A phenylalanine on an exposed strand of the flagellar protein FlbD sits in the middle of the site addressed here by a 94-residue minibinder. All structures are computer models, and every effect on binding is predicted from them rather than measured.

Target sequence: MIAVTRRNGTCFALNPDLIERVEATPDTVITLVGGTRYVVTESVEQVVAEVRDFRAAVISAADFVQHSPSQRAGLHAVRDSDI

Starting binder: SPLAALIAAAMPMLLGAIAMSAAAAMRRTFNWLKREARRQGLTVEEQIDKDGNPVLVIRHKGRALRARMDLRNGVFEMKEMPDNEVPPPPPQSQ

The predicted pose of the binder on its target:
Amino acid sequence: MIAVTRRNGTCFALNPDLIERVEATPDTVITLVGGTRYVVTESVEQVVAEVRDFRAAVISAADFVQHSPSQRAGLHAVRDSDI
Amino acid sequence: SPLAALIAAAMPMLLGAIAMSAAAAMRRTFNWLKREARRQGLTVEEQIDKDGNPVLVIRHKGRALRARMDLRNGVFEMKEMPDNEVPPPPPQSQ
């Protein structure tokens, strides 16, 4: 999912696969396939970059799993405990 | 504030869940928020909004975190607000 911020400061995550379009009019408006619209503080360029980075991360994670001898090494994530 | 800390912890759970569906990430995060808020001793109220979406209202010292999980539109919304601004639950349909 990607993070966006409404003008009222509400934080939300959305599924980028359900984005129909992103427009500047002059504010950035995200229209979902169901017709729901959100006015966000991010620029169109920022939203596009978030979608691209998310899709790139999905591709990289899928490639790592496919080429990794996962049962040999085990996958150990360093836990982020400083949050 | 503990409410802001819950938002800050939940957002990475949604954004970092790249190996699962958005729906699975949202359900996991919703259930974690409920369990973690209860573990911290915060007041947790579960609601359904007018469109059938699950909602959590987590209260602390006159403030509330409202988390809404809209699986149909693929949206997970979180907002901290004064407790007196939390929308009341809709009438229960029979």

That phenylalanine is the target's Phe12. The binder's fourth strand runs alongside it, with Gly74, Phe76 and Met78 making backbone hydrogen bonds to target Asn15, Ala13 and Cys11. The binder's first two helices and the loop between them cover the target's N-terminus and reach the helix bearing Phe54. Mutations are all in the binder, and each variant is compared with its parent, the best design up to that point.

## Variant 1: N73F

N73F gives a predicted loss. Asn73, in the loop before the fourth strand, only grazes target Leu18, Leu32, Gly34 and Thr36. With phenylalanine there, the binder can no longer be placed reliably, so the ring may be too bulky despite the nearby leucines.

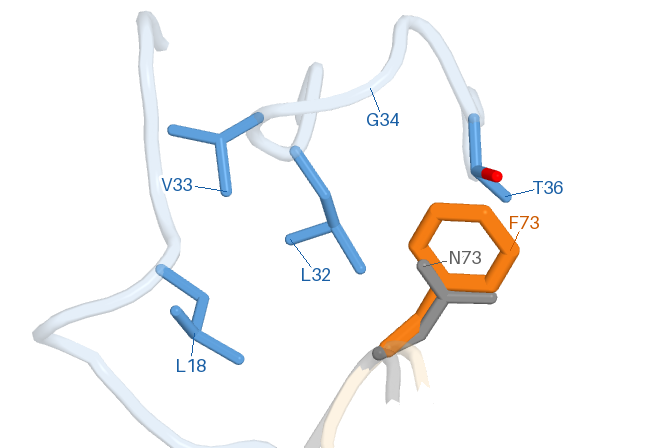
N73F near target Leu18, Leu32 and Thr36, with the old side chain gray, the new one orange and target residues blue. Each close-up shows one of several predicted models, with close polar atoms joined by dashes; the description keeps to bonds found in a majority of the models.

## Variant 2: G74R

With G74R, predicted affinity is lower. Arginine keeps glycine's backbone hydrogen bond to target Asn15 and adds contact with Asn15 and Leu18. Elsewhere, binder Leu15 gains target Met1, but binder Ile18 loses target Phe54. The long, charged side chain may shift the binder without finding a polar partner of its own.

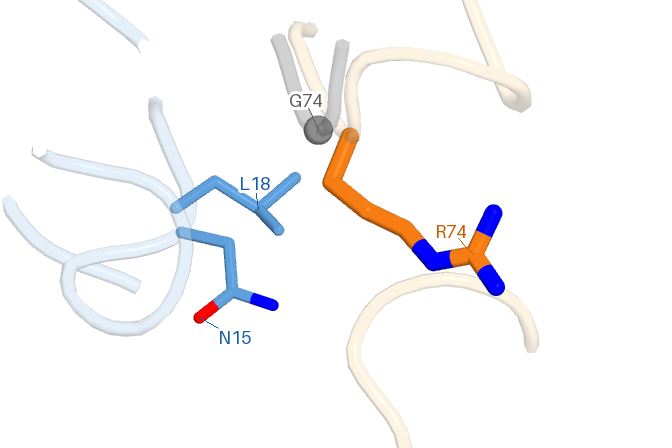
G74R beside target Asn15 and Leu18.

## Variant 3: L14F

L14F, in the first helix, lowers predicted affinity. Both side chains touch target Met1 and Ala13, but binder Met11 now loses target Cys11, and binder Leu15 loses target Ile2 and Ala3. The larger ring probably props the helix away from the surface.

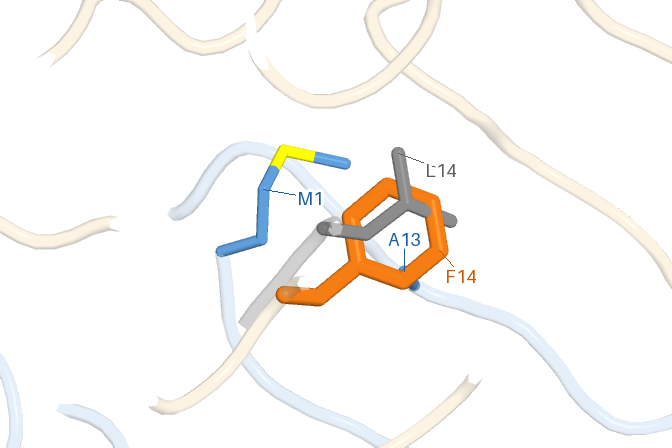
L14F next to target Met1 and Ala13.

## Variant 4: R66E/G74N

R66E/G74N brings a predicted gain. Position 66, in the third strand, has no lasting target contact as either residue. Asn74 retains the backbone bond to target Asn15, adds another hydrogen bond to it, and rests against Asn15 and Leu18. A short amide plausibly suits this polar neighbour, though the pair alone cannot apportion credit. Both mutations carry forward.

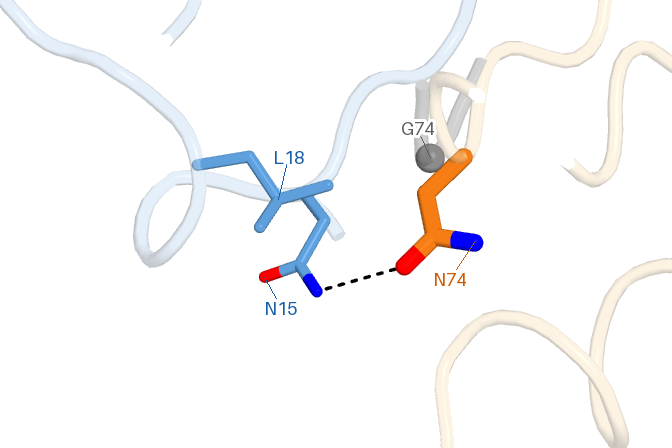
G74N with target Asn15 and Leu18.

## Variant 5: A19L

Predicted affinity is higher with A19L. Alanine, in the loop between the helices, makes no consistent contact, whereas leucine reaches Ala61 on the target helix. The longer side chain likely buries more nonpolar surface, and this variant becomes the parent.

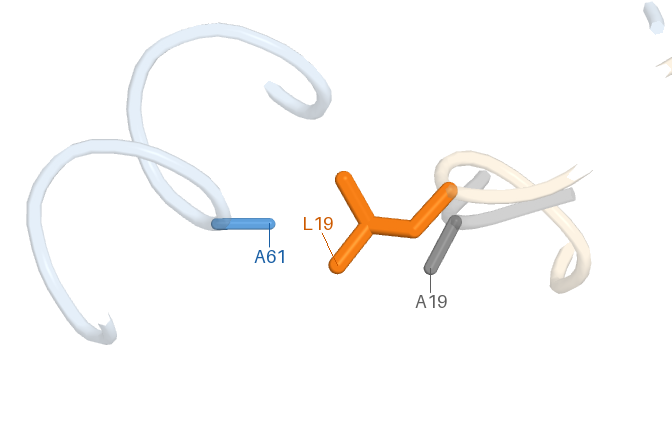
A19L and target Ala61.

## Variant 6: V75I

The result of V75I is a predicted loss. Val75, on the pairing strand, lies against target Phe12 and Tyr38; isoleucine keeps both and also touches target Leu14. The added contact does not account for the loss, but the extra carbon may crowd a space that valine already fills.

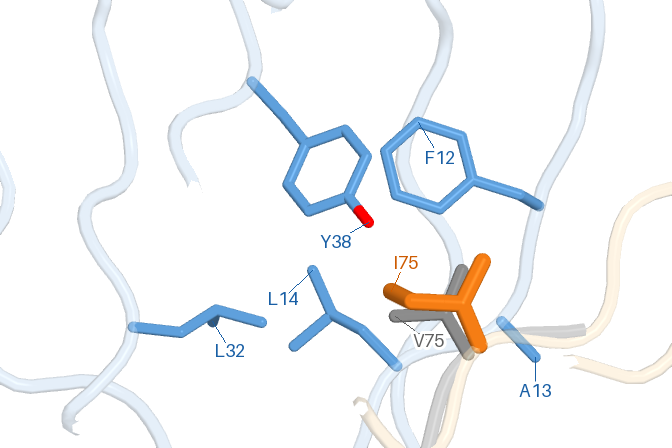
V75I among target Phe12, Leu14 and Tyr38.

## Variant 7: L19E/E77L

Together, L19E/E77L lower predicted affinity. Glu19 only skims target Ala61, putting a charge by a nonpolar patch. Leu77 still touches target Thr10 and Phe12 but cannot form glutamate's salt bridge with Arg6. Binder Asn73 also loses target Leu32. Either mutation could be responsible.

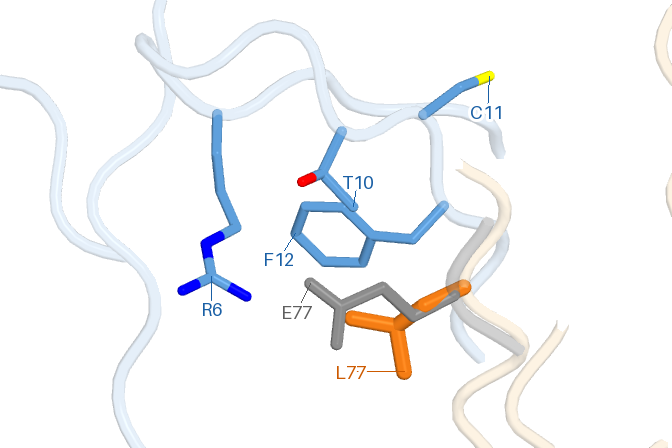
E77L near target Arg6, Thr10 and Phe12.

## Variant 8: N74G

Restoring glycine with N74G produces a predicted loss. The backbone bond to target Asn15 survives, but the additional hydrogen bond and the side-chain contacts with Asn15 and Leu18 go, as does binder Met11's contact with target Cys11. Since Glu66 remains, this isolates a contribution from Asn74.

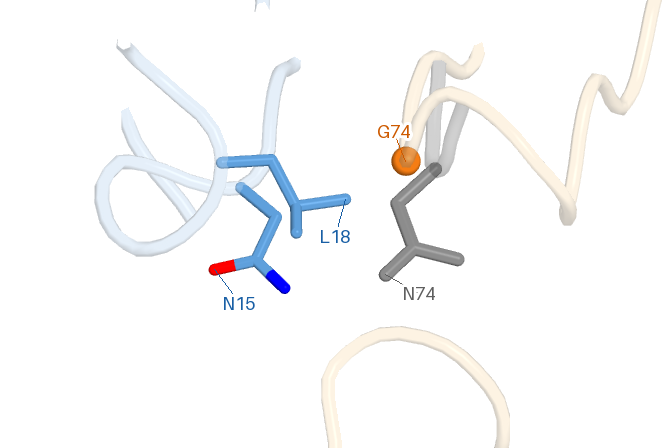
N74G beside target Asn15 and Leu18.

## Variant 9: V75F

For V75F, predicted affinity is far lower. Phenylalanine meets the same target residues as valine, Phe12 and Tyr38, so the contacts do not explain the drop. Taken with isoleucine, it suggests a size limit: a bigger side chain may strain the strand pairing.

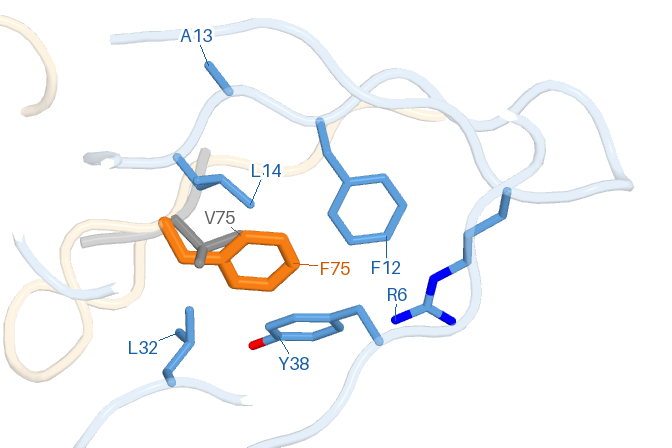
V75F with target Phe12, Leu14 and Tyr38.

## Variant 10: F76R/E77A

F76R/E77A causes a large predicted loss. In the parent, Phe76 bonds through its backbone to target Ala13, while Glu77 pairs with Arg6 and touches Thr10 and Phe12. The variant has no dependable binding geometry. It trades a hydrophobic ring for a charge and removes the salt-bridging group, and the two effects cannot be separated here.

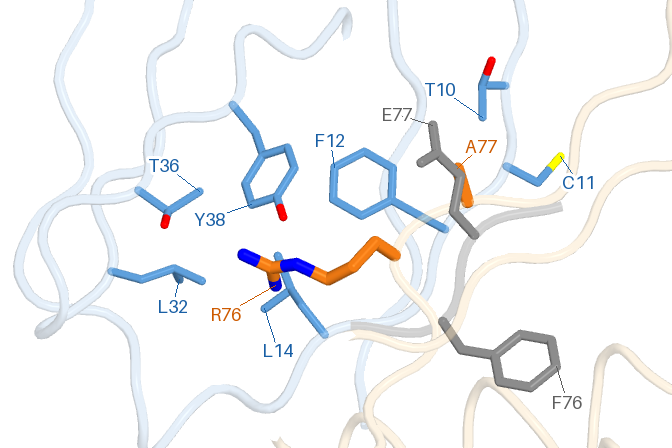
F76R/E77A laid onto the parent's pose, near target Thr10, Cys11 and Phe12.

## Variant 11: F76I

On its own, F76I leaves predicted affinity far lower. The model finds no reliable placement, although isoleucine could in principle make the same backbone bond to target Ala13. Phe76 has no other steady target contact, so its ring may support the binder's own fold and hold the strand in position.

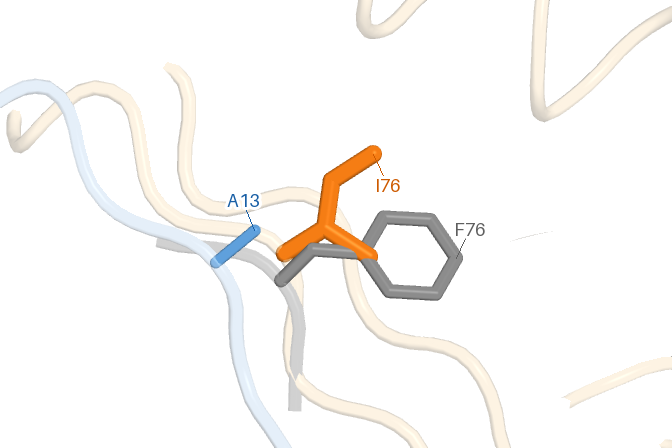
F76I opposite target Ala13.

## Variant 12: I18L

I18L yields a predicted gain. Like isoleucine, leucine at this loop position sits against target Phe54, Ala57, Val58 and Ala61, and neighbouring binder Leu19 now reaches target Ala62. Moving the branch farther from the backbone may let the loop settle more closely on the helix. This is the new parent.

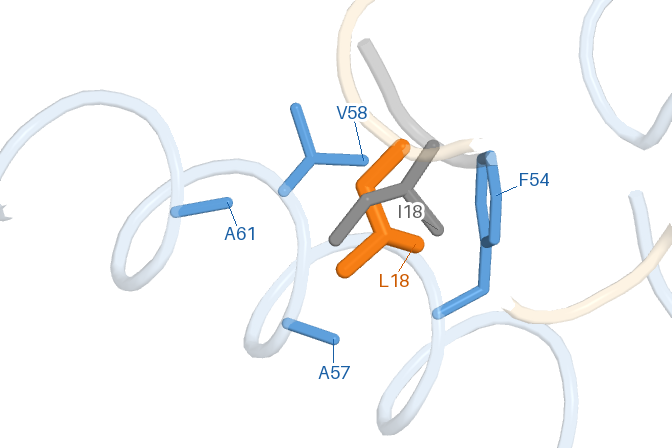
I18L against target Phe54, Ala57, Val58 and Ala61.

## Variant 13: L18A

A large predicted loss follows from L18A. Alanine retains target Val58 but gives up Phe54, Ala57 and Ala61, and binder Met11 loses target Phe12. A methyl group is apparently too small to cover this hydrophobic patch.

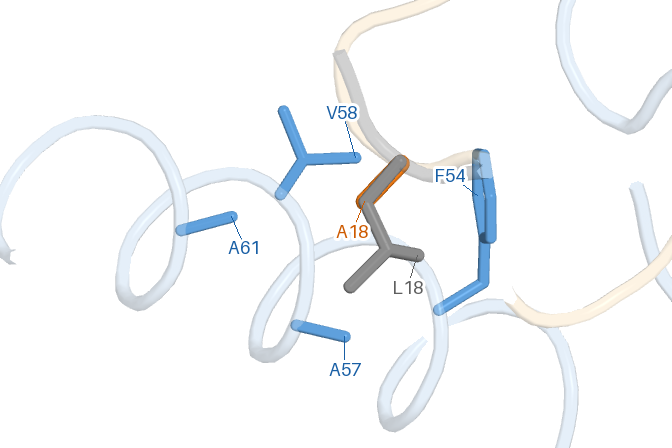
L18A facing target Phe54, Ala57, Val58 and Ala61.

## Variant 14: M81L

M81L leaves predicted affinity essentially unchanged. Neither side chain, farther along the fourth strand, contacts the target consistently, which fits a neutral exchange of similar residues. The parent keeps Met81.

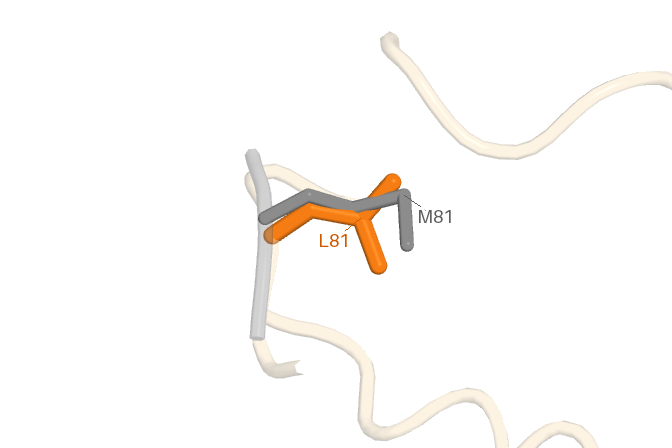
M81L, with no target residue close enough to draw.

## Variant 15: L19A/N74G

Predicted affinity is far lower for L19A/N74G. Leu19 touches target Ala61, Ala62 and Val65 in the parent, and alanine holds none of them. Gly74 keeps only the backbone bond to target Asn15, and binder Leu18 loses target Val58. Weakening the grip on both helix and strand probably compounds the cost.

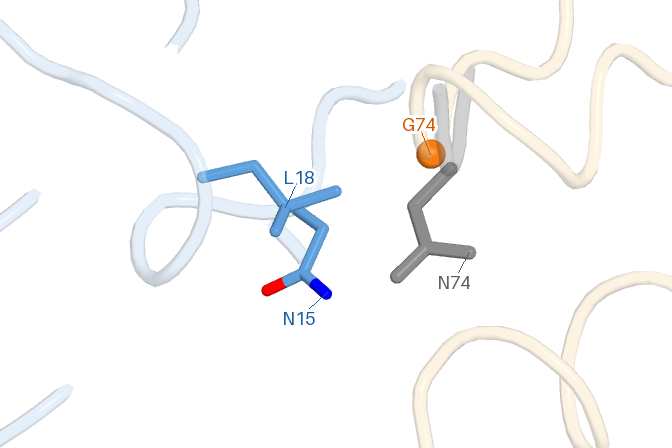
N74G next to target Asn15 and Leu18.

## Variant 16: H60D/K61N

H60D/K61N makes little difference to predicted affinity. Both positions, at the end of the second strand and in the following loop, lack steady target contacts before and after. Binder Met11 loses target Phe12, without evident cost. Neither mutation is kept.

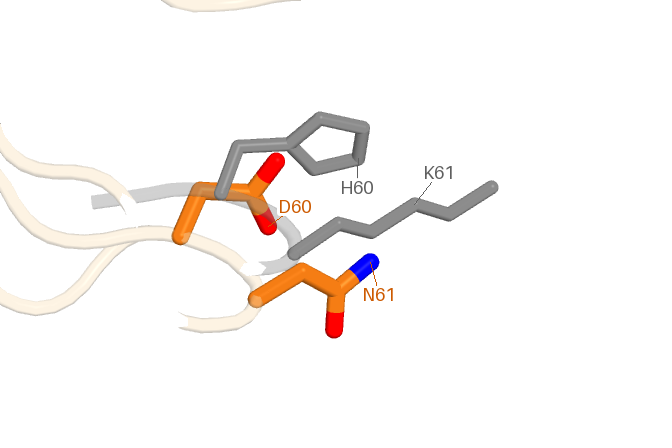
H60D/K61N, with no target residue near enough to show.

## Variant 17: L19A

L19A alone gives a predicted loss. Contact with target Ala61, Ala62 and Val65 disappears while Asn74 stays in place. The loss is smaller than for L19A/N74G, consistent with each position contributing.

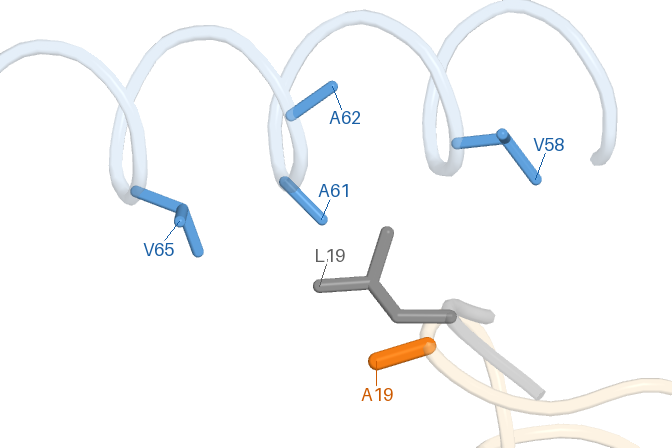
L19A near target Ala61, Ala62 and Val65.

## Variant 18: L15F/A22K

With L15F/A22K comes a large predicted loss. In the parent, Leu15 of the first helix touches target Ile2 and Ala3, and Ala22 of the second lies against target Met1 and Asn15. The variant cannot be docked with confidence. Both replacements are bulkier and may crowd the target's N-terminus, but neither is tested alone.

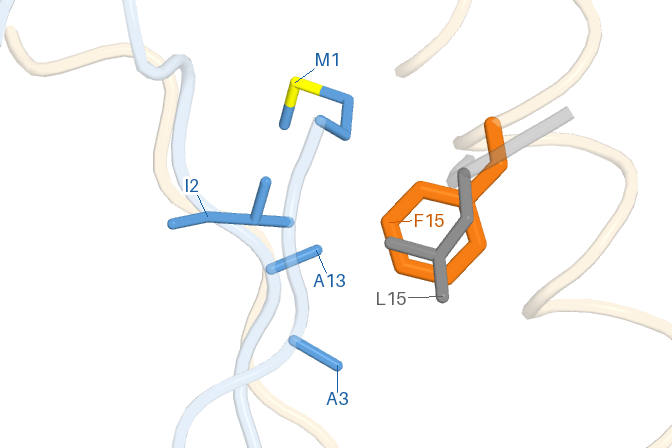
L15F by target Met1, Ile2 and Ala3.

## Variant 19: F76A

F76A lowers predicted affinity sharply. The parent's backbone bond to target Ala13 gives way to an uncertain placement of the whole binder. Alanine, isoleucine and arginine (the last alongside E77A) all behave this way, which suggests that the ring's size and shape matter, perhaps within the binder's core.

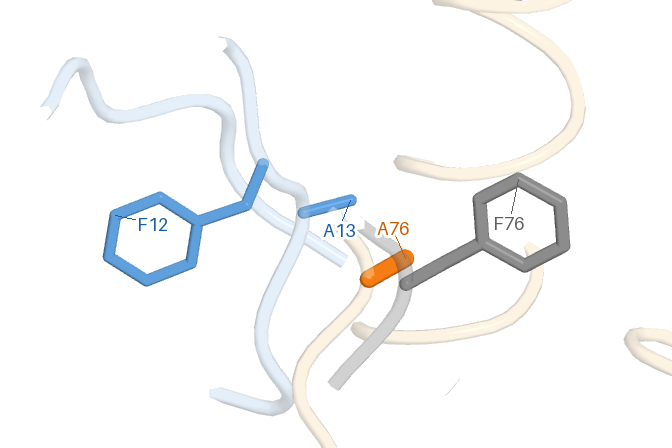
F76A laid onto the parent's pose, near target Phe12 and Ala13.

## The resulting design

The best design is variant 12, carrying I18L/A19L/R66E/G74N. Its interface is modelled with confidence, and its predicted affinity is far higher than that of the starting binder.

Final binder: SPLAALIAAAMPMLLGALLMSAAAAMRRTFNWLKREARRQGLTVEEQIDKDGNPVLVIRHKGRALEARMDLRNNVFEMKEMPDNEVPPPPPQSQ

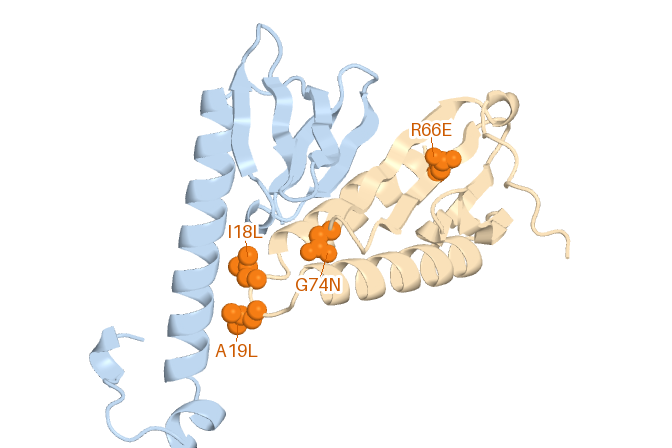
The final complex, with the target pale blue, the binder pale orange and side chains that differ from the start as orange spheres.

## What FlbD wants from a binder

The predictions favor a strand paired with target Cys11, Ala13 and Asn15 through binder positions 78, 76 and 74. Along it, they prefer asparagine at 74 for its extra hydrogen bond, a compact valine at 75 against target Phe12 and Tyr38, and phenylalanine at 76. Glu77 supplies a salt bridge to target Arg6, though its value is never isolated.

On the target helix from Phe54 to Val65, the models favor leucines at binder positions 18 and 19. Binder Met11, Leu14, Leu15, Ala22 and Met26 complete a largely nonpolar cover over the target's N-terminal strands.

The predictions argue against phenylalanine at binder 14 or 73, larger residues at 75, arginine or glycine at 74, alanine at 18 or 19, replacing Phe76, and enlarging 15 and 22 together. The mutations tried at 60, 61 and 81, away from the interface, offer no predicted benefit.